The target is Activator of Hsp90 ATPase homolog 1-like protein, from Alphaproteobacteria.

Target sequence: MTAHLASVRIDAPFDTVFDALADGHRLGRWALGSMDLQPLAEAGLWRGTSLFDGTTAEVEIRPHRALGLIDFHLGPAGARVPRVSIRVTRGADWGQPEGTAMVAMTTWRAAWMDDARWARTCKTHELEVLLFKAQIETAFSAARTKP

Starting minibinder: SGVEEAMRRPGRALKLDEEERRVLREFIELVFPELAEKVRDLLELLRNAEEVSAESAERVIRELERVYERADRAERVIISIILGFAERIAEERR

In silico complex, binder last:
């Protein structure tokens, strides 16, 4: 298998969902391979720490709002590729309630990933979409229920 | 602060239906097999959540807290994600 897709409905509007998923300050709350994100000097560039082996890696977040797309470029400087992408669409376009979003996370298998590493990636991303759904819905509900 | 509290135990917000519980269980078993051995009762809770008493869920919580205290950084993150679900089950069945 060369690609994987995990998807979820999020009960929050497109802009809320897109902003949350494009926000590097929030990425480390759901991306288990890129925890504790710290911004770097170059715009859009972050450094995170992998839950799985403790190594650090840079991630470049490239949002494309007109397409509902967020590309996460991974790899060494000068050779980063969009190995992970999130596509955000409006739920109403698919017969879902107004004010919801349908979200897909796609991942390409890097050439260096053996079967075990790839399986881990796939299972991790299946969990991650549930995590960011919960986080975004909770934050959205809290914002509407003012203190 | 409300967002920070939700992040501390994000599993309390999860609506773990049967399929979502399976995703979480399979993740732990595949990705953290050594942790899976330490938390057998949690994995049973995830499989049979509809039939677990509040008393049993509270035992699982206490066991998880003990495992957490001795766990490495990665295991602690995973345990923290899951504790919220177990706490909700215990509260709902009481």
């Amino acid at each position: 298998m060369t690609a994987h897709l995990a998807s979820v409905r999020i009960d929050a509007p497109f802009d809320t969902v897109f902003d949350a998923l494009a926000d590097g300050h929030r990425l480390g709350r759901w991306a288990l391979g890129s925890m504790d994100l710290q911004p770097l000097a170059e715009a859009g560039l972050w450094r995170g720490t992998s839950l799985f082996d403790g190594t650090t890696a840079e991630v470049e977040i490239r949002p494309h709002r007109a397409l509902g797309l967020i590309d996460f470029h991974l790899g060494p400087a000068g050779a980063r590729v969009p190995r992970v992408s999130i596509r955000v669409t409006r739920g109403a376009d698919w017969g879902q309630p107004e004010g919801t979003a349908m979200v897909a996370m796609t991942t390409w298998r890097a050439a260096w990933m053996d079967d075990a590493r790839w399986a881990r990636t796939c299972k991790t991303h299946e969990l991650e979409v549930l995590l960011f759904k919960a986080q975004i819905e909770t934050a959205f509900s809290a914002a509407r229920t003012k203190p | 602060s409300g967002v920070e509290e939700a992040m501390r135990r994000p599993g309390r917000a999860l609506k773990l239906d049967e399929e979502e519980r399976r995703v979480l269980r399979e993740f732990i078993e595949l990705v953290f097999p050594e942790l899976a051995e330490k938390v057998r009762d949690l994995l049973e809770l995830l499989r049979n959540a509809e039939e677990v008493s509040a008393e049993s869920a509270e035992r699982v919580i206490r066991e998880l807290e003990r495992v957490y205290e001795r766990a490495d950084r990665a295991e602690r993150v995973i345990i923290s994600i899951i504790l919220g679900f177990a706490e909700r089950i215990a509260e709902e069945r009481r």

Every structure and binding outcome here is a computed prediction, not a measurement.

Problem: How does the starting binder respond to A6T and A13D in helix 1, with V77I in helix 6?

Solution: Predicted affinity is about the same, so the starting design remains the parent, the one on which new mutations are made. Binder D13 gains a hydrogen bond to target T138, while binder position 6 lets go of that residue. The binder's I77 meets target M35 and L51 just as valine does. Gains and losses may cancel.

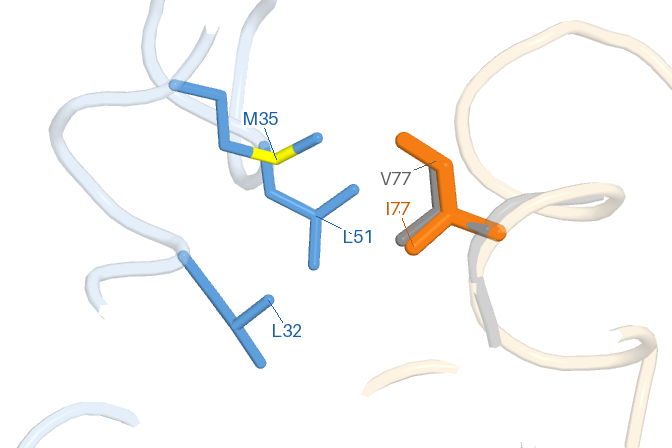
V77I is shown with target L32, M35 and L51, with the old side chain gray, the new one orange and target residues blue. The close-ups each come from a single predicted structure, whose polar contacts are dashed; a bond that most other predictions lack is treated as absent in the text.

Problem: What follows from F27Y and V31I in helix 2, plus R73V in helix 6?

Solution: The candidate is predicted to bind far worse. Binder Y27 hydrogen-bonds to target T124 but loses target L32, and binder positions 31 and 32 both lose target F52. The new bond may be poor compensation for lost hydrophobic contact, though no single mutation can be blamed.

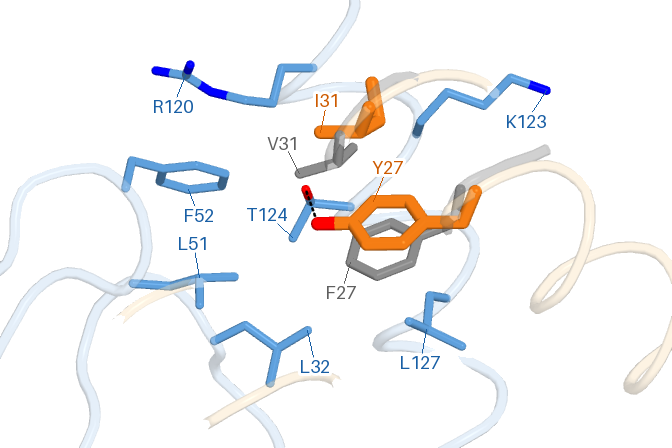
F27Y and V31I appear among target L32, F52, R120, K123, T124 and L127.

Problem: What does F27P do alone?

Solution: The predicted effect is strongly negative. The parent's phenylalanine lies against target L32, K123, T124 and L127, whereas proline reaches only K123 and L127. Lacking a backbone amide hydrogen, proline probably also disturbs helix 2.

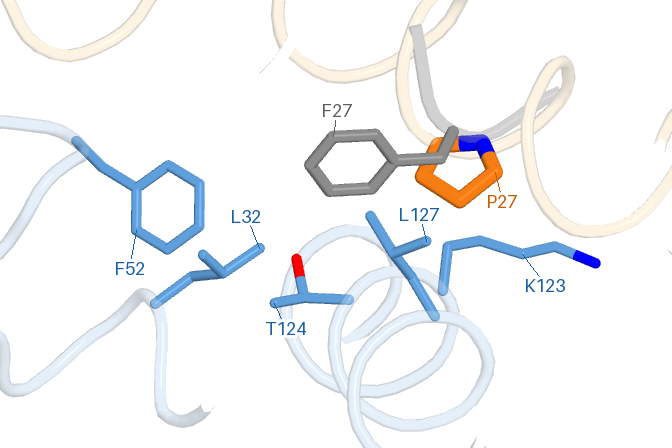
F27P is drawn with target L32, F52, K123, T124 and L127.

Problem: How does L30F in helix 2 fare alongside R73P and I81R in helix 6?

Solution: Predicted affinity decreases. Binder F30 adds contact with target R120, but binder R81 only grazes target L131, against which isoleucine sits snugly. A charge at this hydrophobic spot, or a proline in helix 6, could outweigh the added contact.

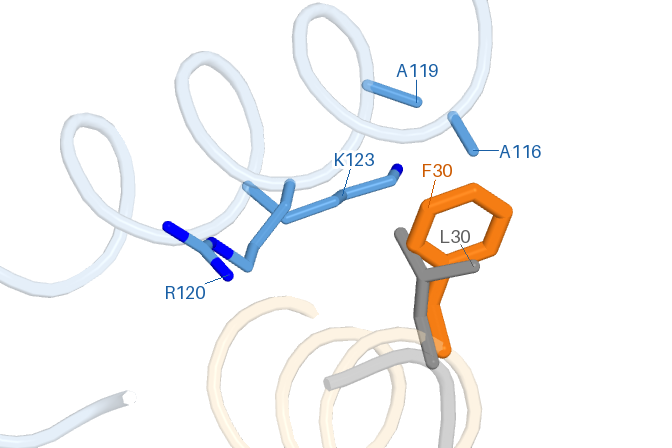
L30F is shown beside target A119, R120 and K123.

Problem: Suppose the only mutation is V31L, in helix 2. What happens?

Solution: This candidate is predicted to bind better and becomes the parent. Leucine touches the same target residues as valine, F52 and R120. Its longer side chain may fit more closely between the aromatic ring and the arginine's aliphatic stem, although the unchanged partners leave the reason open.

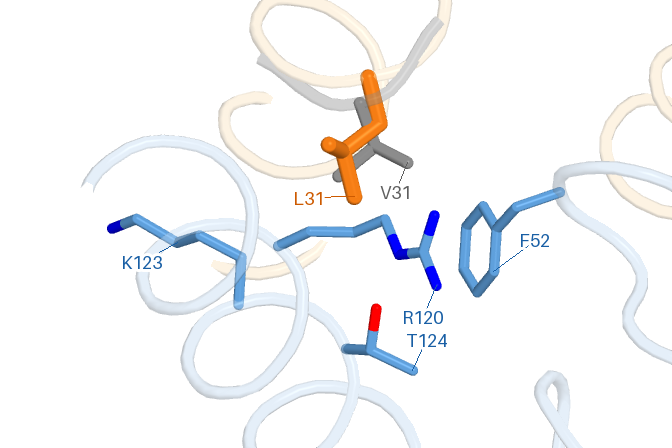
V31L appears with target F52, R120, K123 and T124.

Problem: What is the effect of E20H, L30V and L31E, all in helix 2?

Solution: Predicted affinity decreases sharply, and the binder shifts on the target. Binder H20 keeps target L130, but binder V30 no longer reaches target A119 or K123. The binder's E31 stays against target R120 and loses target F52, suggesting that an opposite charge is no substitute for leucine's hydrophobic surface.

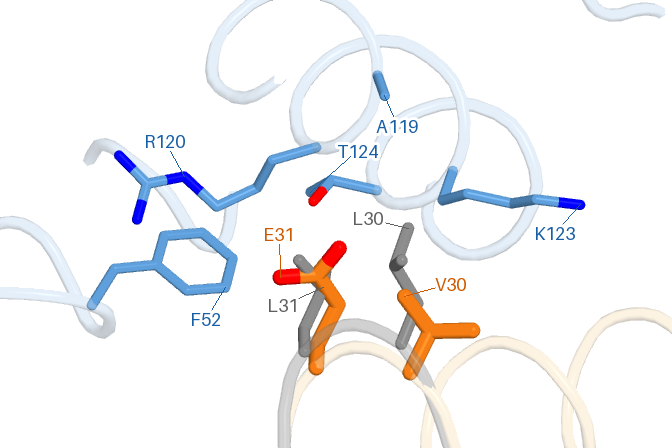
L31E and L30V are drawn near target F52, A119, R120 and K123.

Problem: How does L30P compare with the parent?

Solution: It is predicted to bind far worse. No reliable binding arrangement emerges, so the new contacts are unknown. Proline plausibly distorts helix 2 while removing the leucine that rests on target A119 and K123.

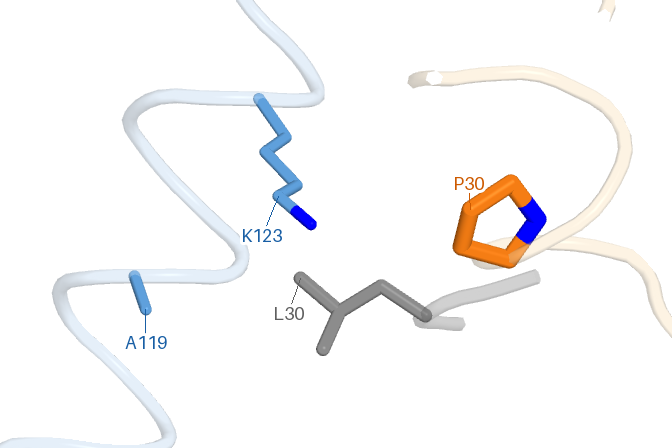
L30P is shown with target A119 and K123.

Problem: What comes of pairing M7I in helix 1 with F27A in helix 2?

Solution: The predicted effect is large and negative, with a shifted pose. Binder I7 keeps target R29 but loses L131. Alanine at binder position 27 merely brushes target K123 and L127, giving up L32, F52 and T124. Together with F27P, this suggests that the site needs the ring's bulk.

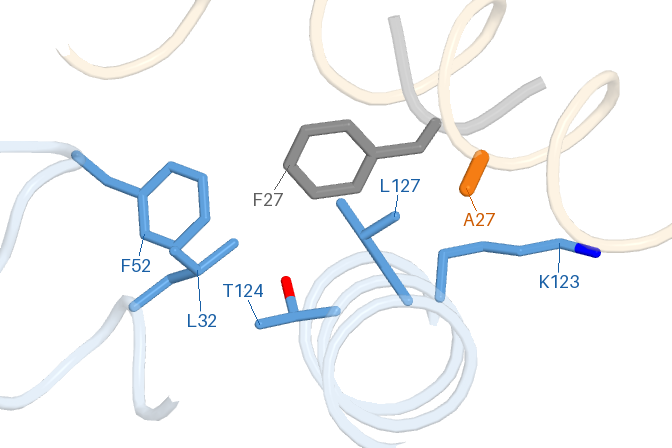
F27A appears among target L32, F52, K123, T124 and L127.

Problem: What does L14E, in the loop after helix 1, change?

Solution: Predicted affinity holds roughly level, and the parent stays. Glutamate loses leucine's contact with target A134 and lies near the like charge of target D11. New contacts from helix 1, including a backbone hydrogen bond between binder G2 and target D36, may compensate.

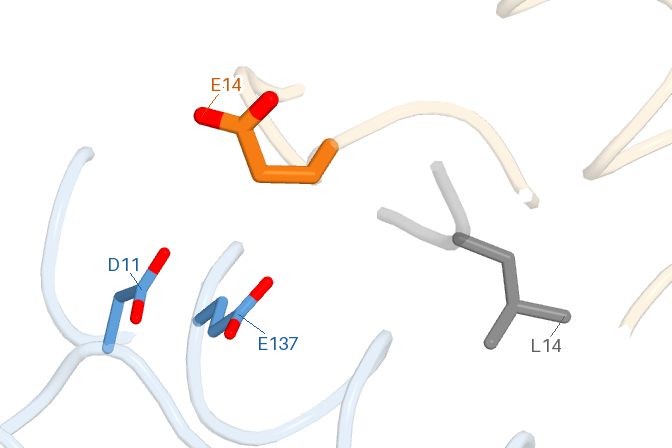
L14E is shown near target D11 and E137, with the parent overlaid on the new pose.

Problem: How does F32I, in the loop after helix 2, turn out?

Solution: The candidate is predicted to bind much worse. Binder F32 leans on target L51 and F52, while isoleucine finds no lasting contact. Both side chains are hydrophobic, so the ring's reach and flat shape probably matter.

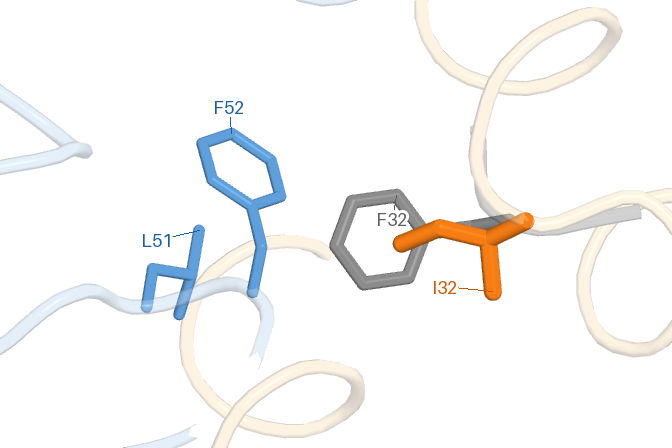
F32I is drawn beside target L51 and F52.

Problem: What results from A6D in helix 1 with V23M and L30Q in helix 2?

Solution: Predicted affinity decreases steeply. Binder position 6 remains marginal, but binder M23 loses target L130 and binder Q30 loses target A119. The binder's L31 also parts from target F52. Thinner hydrophobic contact along helix 2 is a likely cause, though the mutations are not separated.

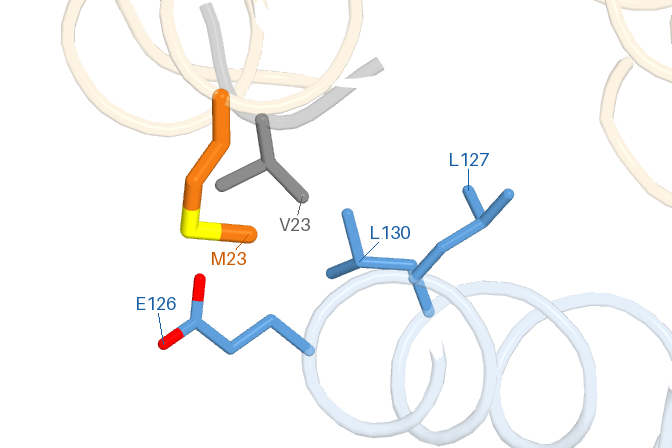
V23M appears with target E126, L127 and L130.

Problem: And what about V23Y by itself?

Solution: Its predicted effect is strongly negative. Valine nestles against target E126 and L130, whereas tyrosine only skims target K123 and E126. The larger residue makes less contact, which suggests that there is room only for a compact side chain.

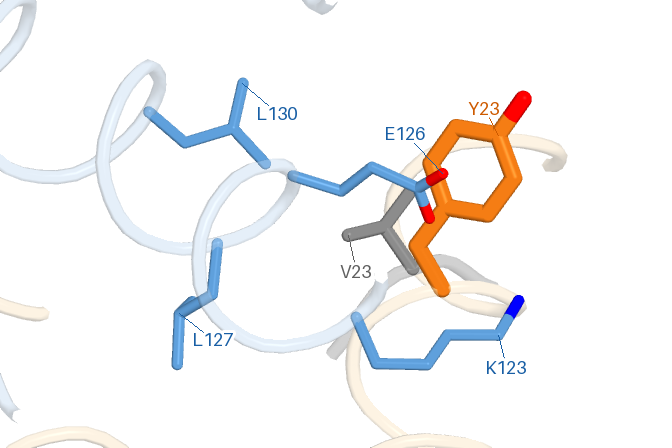
V23Y is shown near target K123, E126, L127 and L130.

Problem: How do the loop mutations L14F and F32V perform together?

Solution: This candidate is predicted to bind far worse. Binder F14 keeps target A134 and adds L130 and L131, but binder V32 loses target L51 and F52. Given the result of F32I, the missing ring at position 32 is the likelier cause.

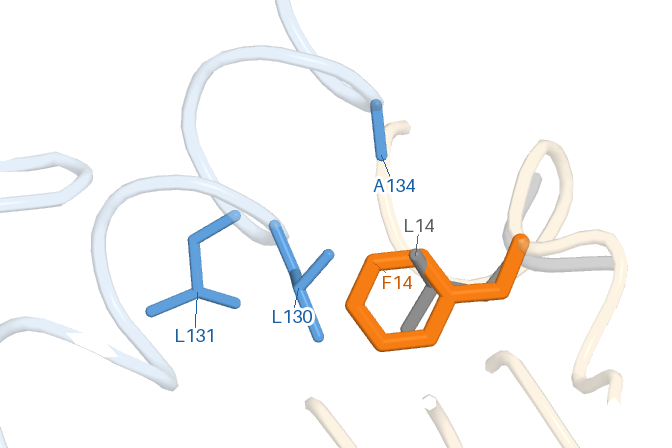
L14F is drawn with target L130, L131 and A134.

Problem: What happens when helix 1 takes M7F and A13G?

Solution: Predicted affinity increases, and both mutations pass into the new parent. Methionine touches target R29 and L131; phenylalanine keeps both and adds W30, L32 and M35. Binder position 13 has only glancing contact before and after. The ring's coverage of a largely hydrophobic patch probably explains the gain, although M7F is not tested alone.

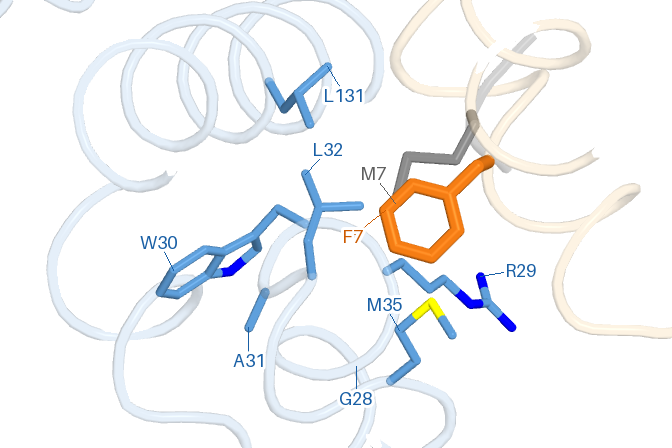
M7F appears among target R29, W30, L32, M35 and L131.

Problem: Where do A6T in helix 1, L14Q in the following loop and E26L in helix 2 lead?

Solution: Predicted affinity decreases greatly, and the binder cannot be placed with confidence. In the parent, L14 touches target L130 and E26 forms a salt bridge with target K123. Since A6T and a polar residue at position 14 each appear in earlier neutral candidates, suspicion falls on the lost salt bridge, without proof.

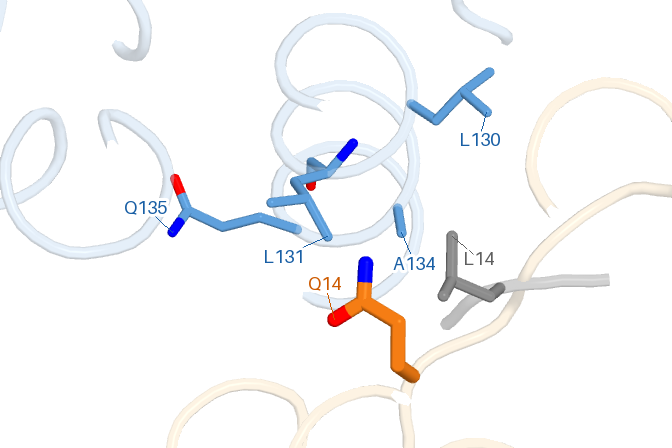
L14Q is shown near target L130, L131, A134 and Q135, with the candidate overlaid on the parent's pose.

Problem: What do G2E, A6N and P10I, all in helix 1, do together?

Solution: The predicted effect is positive, and the candidate becomes the parent. Where alanine hardly reaches target R29, binder N6 hydrogen-bonds to both its side chain and its backbone. Binder I10 keeps target L131 and adds Q135, and replacing proline may steady the helix. Binder position 2 makes no stable contact either way. The share of each mutation is unknown.

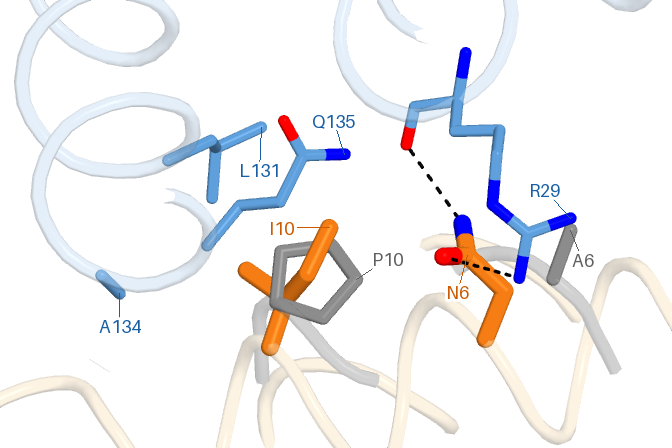
P10I and A6N are drawn with target R29, L131, A134 and Q135.

Problem: How does N6D in helix 1 affect this parent?

Solution: Predicted affinity is essentially unchanged, so the parent is kept. Aspartate trades asparagine's hydrogen bonds to target R29 for a salt bridge with the same residue. The two ways of engaging the arginine seem to be of similar worth.

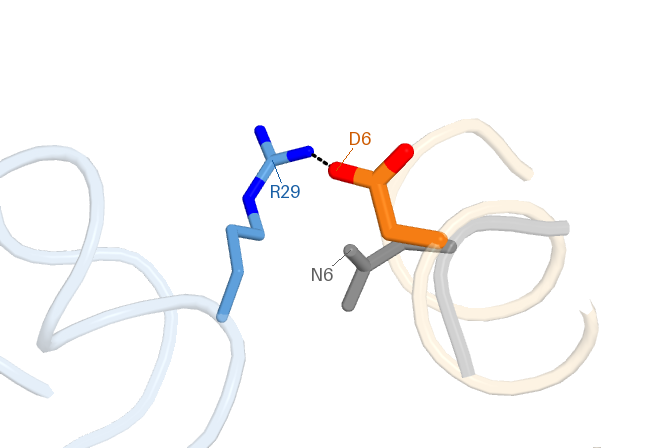
N6D is shown beside target R29.

The best design overall carries G2E, A6N, M7F, P10I, A13G and V31L. It is predicted to bind far better than the start, and its interface is modelled with confidence.

Final sequence: SEVEENFRRIGRGLKLDEEERRVLREFIELLFPELAEKVRDLLELLRNAEEVSAESAERVIRELERVYERADRAERVIISIILGFAERIAEERR

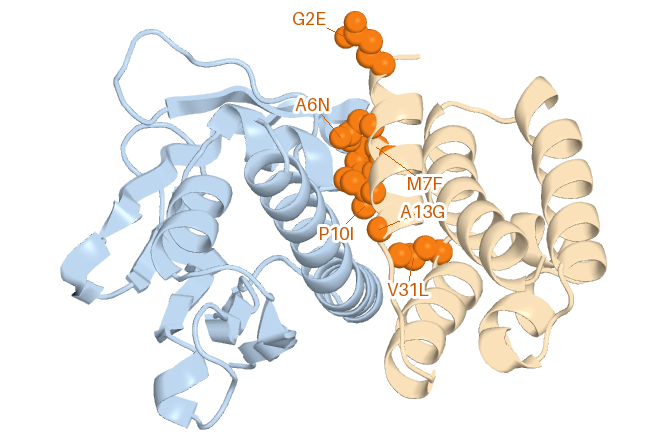
The whole final complex is shown with the target pale blue, the binder pale orange and the side chains that differ from the start as orange spheres.

The predictions favor a binder whose helix 2 presents a closely fitted hydrophobic face. That means a compact V23 against target E126, L127 and L130, and an aromatic F27 among target L32, F52, K123, T124 and L127. Leucine suits binder position 30, against target A119 and K123, and position 31, against target F52 and R120. Binder E26 appears worth keeping for its salt bridge to target K123. Phenylalanine is also favored at binder position 32, although it is not among the final design's steady contacts.

In helix 1, the favored designs have an aromatic residue at position 7 for target R29, W30, L32 and M35, asparagine or aspartate at position 6 for target R29, and isoleucine at position 10 for target L131 and Q135. The binder's nonpolar A74, V77 and I78 cover target L51, and its I81 meets target L131. The predictions argue against proline in helix 2, bulk at binder position 23, and smaller side chains at 27 and 32. Less certainly, because those mutations come in groups, they also disfavor polar or charged replacements at binder positions 30, 31 and 81.